User: The target is a B30.2/SPRY domain-containing protein from Sauria, and the binder is a nanobody.

Target: MLSCTLALSAFTNSAVLCQLNVTLDPDTAHPELVLSEDRKSVREGDTHTRQHLPDNPERFDSDLCVLGCEGFTSGRHCWEVEVGGGESWAVGAARESVGRKGRISRSPEGGIWAVQCWWGGQFRALTDPEAPLPLPRIPSRIRVCLDCDRGQVTFIDAGDETSIFTFPPGPIPGERIRPWLWVGSGAQLILCP

Starting design: EVQLVESGGGLVQAGGSLRLSCAASGRTDLIIVMGWFRQAPGKERTFVARIDVKDGDTYYADSVKGRFTISRDNAKNTVYLQMNSLKPEDTAIYYCAAVRYDYNRPDLTYWGQGTQVTVSS

Co-folded model of the target and the binder:
Amino acid sequence: MLSCTLALSAFTNSAVLCQLNVTLDPDTAHPELVLSEDRKSVREGDTHTRQHLPDNPERFDSDLCVLGCEGFTSGRHCWEVEVGGGESWAVGAARESVGRKGRISRSPEGGIWAVQCWWGGQFRALTDPEAPLPLPRIPSRIRVCLDCDRGQVTFIDAGDETSIFTFPPGPIPGERIRPWLWVGSGAQLILCP
Amino acid sequence: EVQLVESGGGLVQAGGSLRLSCAASGRTDLIIVMGWFRQAPGKERTFVARIDVKDGDTYYADSVKGRFTISRDNAKNTVYLQMNSLKPEDTAIYYCAAVRYDYNRPDLTYWGQGTQVTVSS
């Protein structure tokens, strides 16, 4: 991943920064996605015309996905995603080996642990089968907490610190796990500092 | 490829009614949901209503519940939005949307070009 480096913000406030500085990997982004210059936000483009991007092996070519640059094999890590708009998005984590070409299974069997918002404010965990999550309101800021040692992914509403969903613990066999975002029409997701 | 064509927009007085239609054509096999969104001037596009193709279940934004009804004619691949008791805040461009479960382009939303609805006070 030659373009995926530890990104430093163009402005630096070095007082007290979040330990985890997560950015999006443009080499993985589906061609219809638009990433900001600082690699912190993603939205679907204004038209359904594919950008003329290389069809490199790591790029998603069907699902509207992008991965974060950082990957984790051990320990506990958290990052936060803000919903900048829209009602069609998903937030989570993915194995490094997740499929890139063709339709992918958005489930733990397919290497993805995520929660999704869908048309009309329907919220669900992407289990197999998908599980509705009866939240009183759709979260606007979600903390994804990955415990590589337990093989567990937890989702927290960062606005009120309530638990959204916790996937059952499972083996994460030492493979790198990366932030994963999916963006439908009209949606924008922003990685928070 | 799915093409969506809306019709039925126009100017109406508050308290009035309009019925929007959206005809789908092209590769309409495997459409799993159809619905309506709207965009007021200077605002983001927001959800109005949807109908799930498999079972016909409907869902509505809170702002339109009890006033708007979505329905579908499977034989014509057409979805309708009956809008009653219209208010000035319903003024927007109304877009038809569909999602097709395609092996090569899953979860991609297809949009119509929109039809203007203007509700005068």

How does the nanobody sit?

Expert: All structures and binding effects here are computed, not measured. Numbering runs sequentially along each chain, without an antibody scheme. The binder's Val33, Phe37, Phe47, Arg50, Ala97 and Val99 surround target Trp119. Its CDR3 loop also reaches the target's Glu32, His48, Ser62, Arg103 and Arg106.

User: Starting in CDR3, is the Tyr110 to Asn variant going to bind worse?

Expert: Yes, it is predicted to bind worse. Tyr110 only grazes target His48, and with Asn no reliable binding arrangement emerges. So faint a contact doesn't explain the loss.

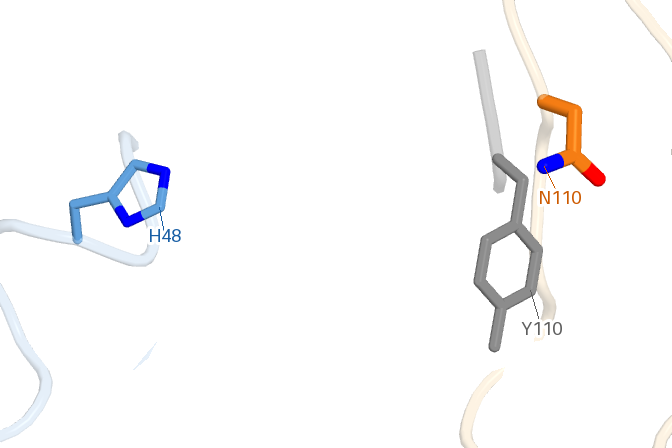
Tyr110 to Asn near target His48, with the old side chain gray, the new one orange and target residues blue. In every panel, a dashed line is a polar contact in that particular model; some don't hold up in repeat predictions, and the text doesn't count them.

User: Will Arg50 to Leu, in CDR2, let the binder engage more strongly?

Expert: No, far less strongly in the prediction. Arg50 lies against target Trp119 and hydrogen-bonds to its backbone and to Gln122. Leucine's side chain cannot form those bonds, which may be why the variant finds no dependable fit.

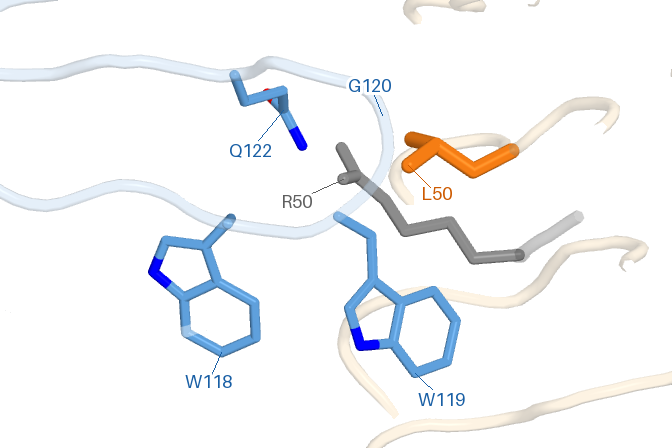
Arg50 to Leu beside target Trp119 and Gln122.

User: Would Leu108 to Tyr, in CDR3, be a gain or a loss?

Expert: A large predicted loss. Leu108 nestles against target Glu32 and His48, whereas the variant's placement is uncertain. A broad, rigid ring may not fit there.

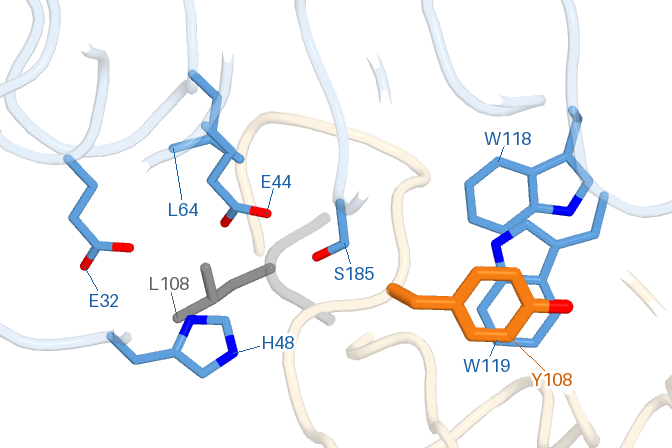
Leu108 to Tyr, overlaid on the earlier design's pose, near target Glu32 and His48.

User: Tighter or looser binding after Ala97 to Tyr, at the base of CDR3?

Expert: Much looser, as modelled, with no convincing pose. Ala97's methyl group touches target Trp119, so tyrosine probably takes space the tryptophan needs.

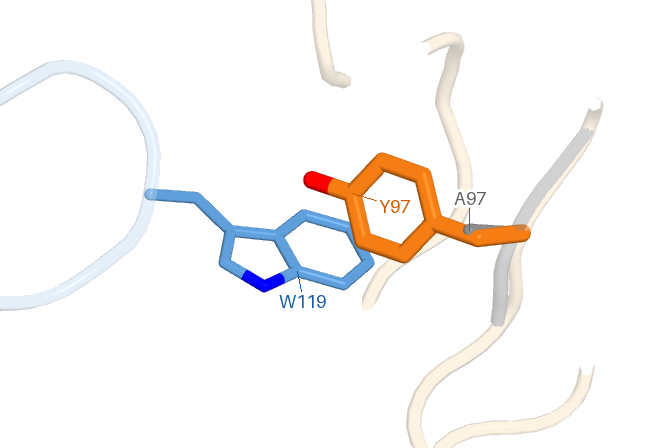
Ala97 to Tyr, overlaid on the earlier design's pose, beside target Trp119.

User: Leu108 to Arg: keep or toss?

Expert: Keep; predicted binding improves, making this the baseline. Arginine preserves leucine's contact with target His48 and adds a salt bridge to Glu32. That pairing apparently outweighs the nearby positive charge of binder Arg50 and a lost contact between binder Pro106 and target Arg103.

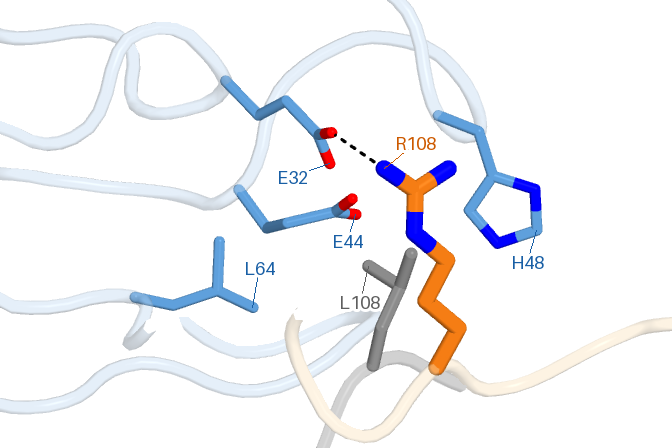
Leu108 to Arg beside target Glu32 and His48.

User: What happens to affinity with Asp107 to Asn, next door?

Expert: Predicted affinity falls. In this baseline, Asp107 forms a salt bridge with target Arg103. Asparagine, similar in size but neutral, holds no lasting contact, suggesting that the charge matters. Binder Tyr110 also loses touch with target His48.

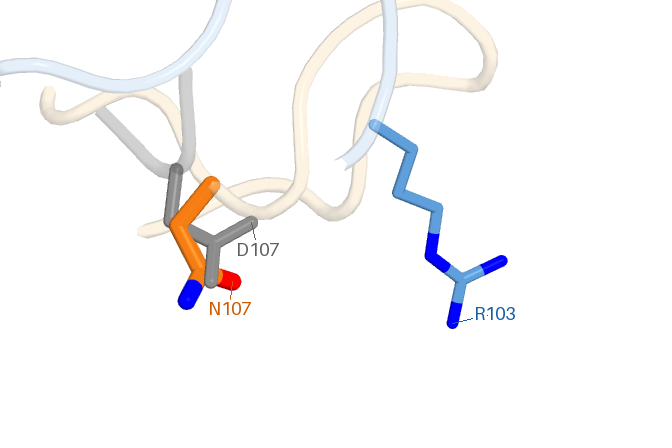
Asp107 to Asn near target Arg103.

User: Is the Tyr103 to Glu variant, also in CDR3, going to bind worse?

Expert: No, about equally by prediction, so the baseline stands. Either side chain only brushes target Ser62 and Arg103, and binder Tyr110 again leaves target His48. Putting an acid near an arginine doesn't guarantee a salt bridge.

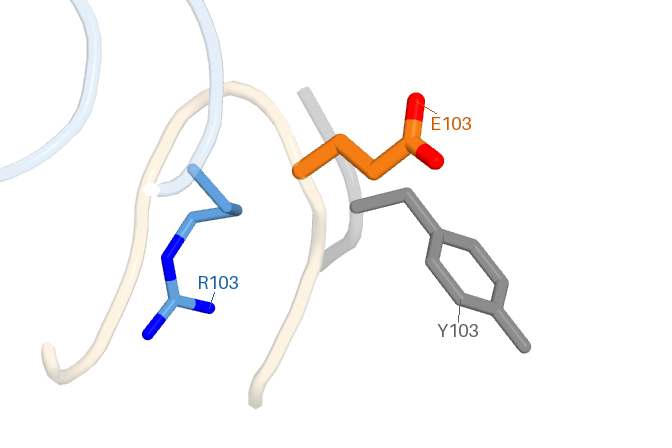
Tyr103 to Glu near target Arg103.

User: Will Pro106 to Gly, in the same loop, strengthen engagement?

Expert: No, predicted strength is about the same, and proline stays. It skims target Ser62 and Leu64, while flexible glycine makes a backbone hydrogen bond to Ser62. Binder Arg50 loses its bond to target Gln122, so the changes may cancel.

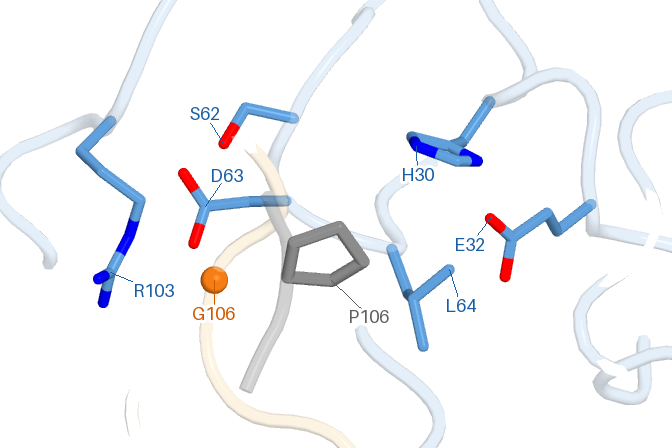
Pro106 to Gly near target Ser62 and Leu64.

User: Would Arg50 to Trp be a gain or a loss?

Expert: A large computed loss, with no trustworthy pose. Like leucine, tryptophan probably cannot reproduce arginine's hydrogen bonds to target Gln122 and the Trp119 backbone, whatever surface it offers for packing.

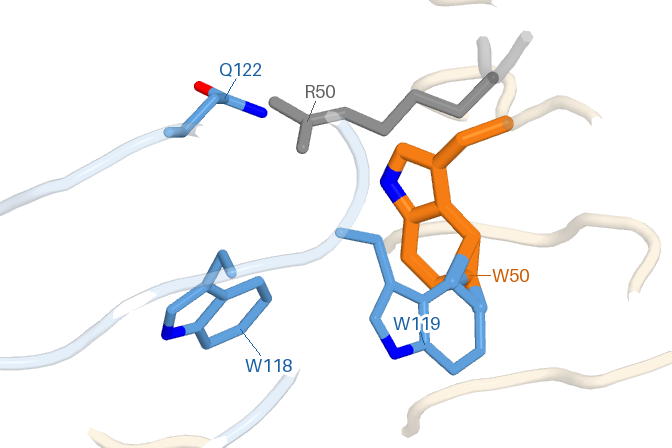
Arg50 to Trp beside target Trp119 and Gln122.

User: Tighter or looser after Arg108 to Asn?

Expert: Far looser, the prediction says, and the binder's position becomes unclear. Short, neutral asparagine cannot form arginine's salt bridge to target Glu32. Leucine managed without one, so losing nonpolar surface against target His48 probably matters too.

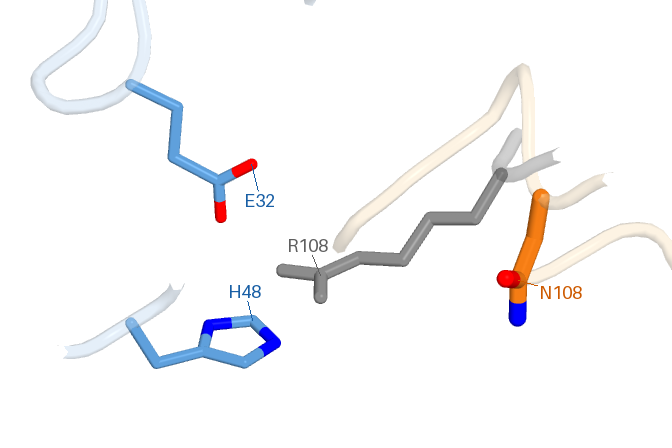
Arg108 to Asn near target Glu32 and His48.

User: Tyr59 to Thr, in CDR2: keep or toss?

Expert: Toss; predicted binding worsens. Tyrosine rests against target Gln122, while the shorter threonine scarcely reaches it or Gly120. Elsewhere, binder Asp107 gains a salt bridge to target Arg106 and binder Tyr110 loses target His48, so the cause is hard to isolate.

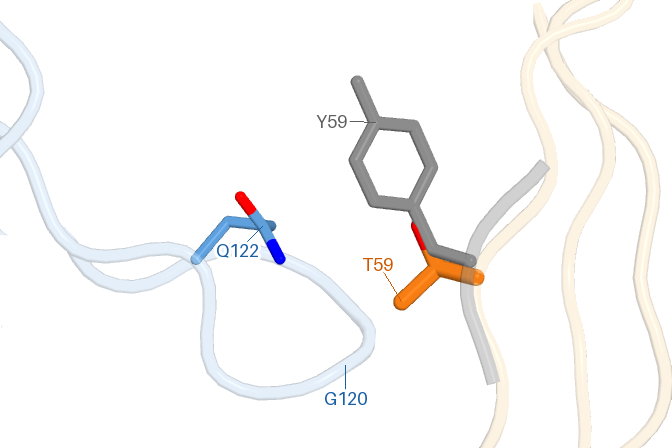
Tyr59 to Thr near target Gly120 and Gln122.

User: What happens to affinity when Tyr101 to Asp enters CDR3?

Expert: Predicted affinity rises sharply, and this becomes the baseline, with Arg108 retained. Tyrosine hardly meets target Arg103, but aspartate forms a salt bridge with it. Binder Tyr103 now leans on that arginine too, and binder Asp107 pairs with target Arg106, though binder Phe47 loses packing against target Glu87. Giving each arginine its own acidic partner plausibly explains the gain.

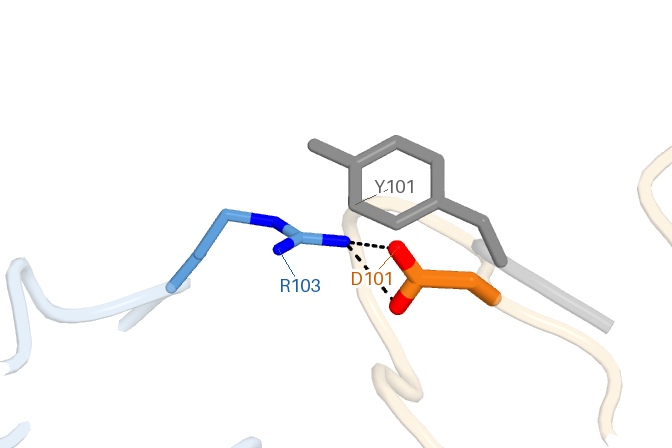
Tyr101 to Asp beside target Arg103.

User: Is the Tyr59 to Gly variant going to bind worse?

Expert: No, it is expected to bind about equally, and the baseline holds. Glycine gives up tyrosine's contact with target Gln122, and binder Arg50 loses its bond to the target's Trp119 backbone. The contacts don't explain why this is tolerated when threonine is not, though the baselines differ.

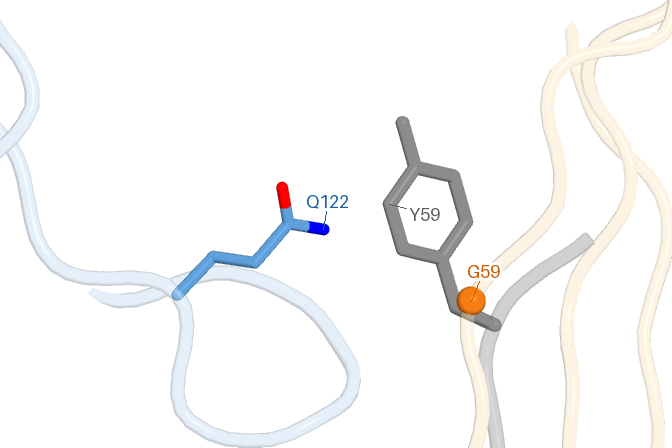
Tyr59 to Gly near target Gln122.

User: With Asp101 present, will Pro106 to Gly let the binder engage more strongly?

Expert: No, less strongly in this prediction. Proline now sits against target Ser62 and Asp63, which glycine only grazes. Binder Arg105 gains a backbone hydrogen bond to Ser62, but binder Tyr103 loses target Arg103, and binder Asp107 loses target Arg106 and Trp182. Proline's rigidity may support this loop arrangement, mattering more than in the earlier round.

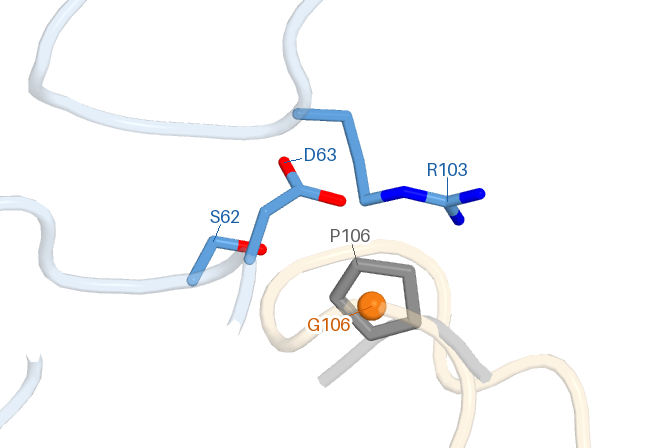
Pro106 to Gly near target Ser62, Asp63 and Arg103.

User: Would Asp107 to Glu be a gain or a loss?

Expert: Neither one, as predicted, so aspartate stays. Both acids form a salt bridge with target Arg106 and touch Trp182. Alongside the asparagine result, this suggests charge matters more than exact length.

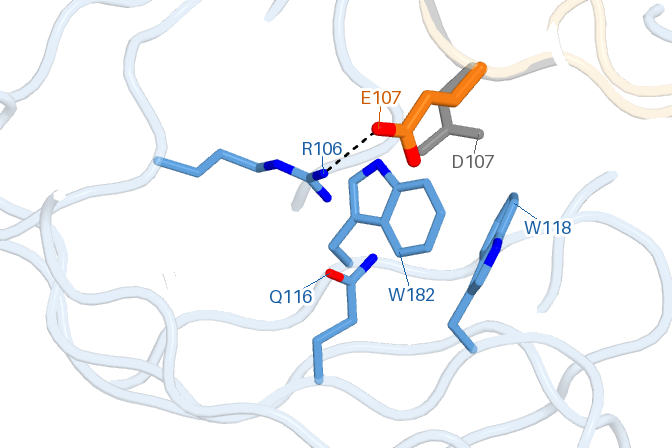
Asp107 to Glu beside target Arg106 and Trp182.

User: Which design comes out best overall?

Expert: The one carrying Leu108 to Arg and Tyr101 to Asp. It is predicted to bind far better than the start, with a confidently modelled interface.

Final design: EVQLVESGGGLVQAGGSLRLSCAASGRTDLIIVMGWFRQAPGKERTFVARIDVKDGDTYYADSVKGRFTISRDNAKNTVYLQMNSLKPEDTAIYYCAAVRDDYNRPDRTYWGQGTQVTVSS

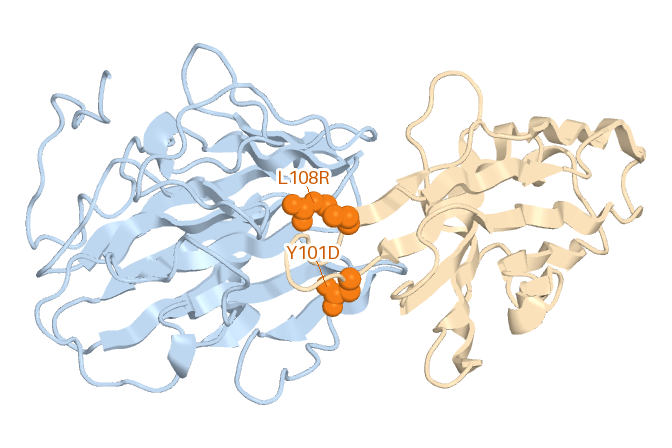
The final complex, with the target pale blue, the binder pale orange and the substituted Asp101 and Arg108 side chains as orange spheres.

User: So what does this target want from a binder?

Expert: The predictions favor a snug, largely hydrophobic cradle for target Trp119, with small Ala97 leaving room and Arg50 supplying hydrogen bonds to the target's Gln122 and Trp119 backbone.

Around it, they favor matched charges in CDR3: binder Asp101 for target Arg103, either acid at binder position 107 for target Arg106, and binder Arg108 for target Glu32. In the final model, Arg108 also lies against target His48 and Leu64 and hydrogen-bonds to His30 and the Ser62 backbone.

They favor keeping binder Pro106 once Asp101 is present, and Tyr110 for less obvious reasons. The binder substitutions to avoid are bulk at 97, leucine or tryptophan at 50, tyrosine or asparagine at 108, loss of the charge at 107, and threonine at 59.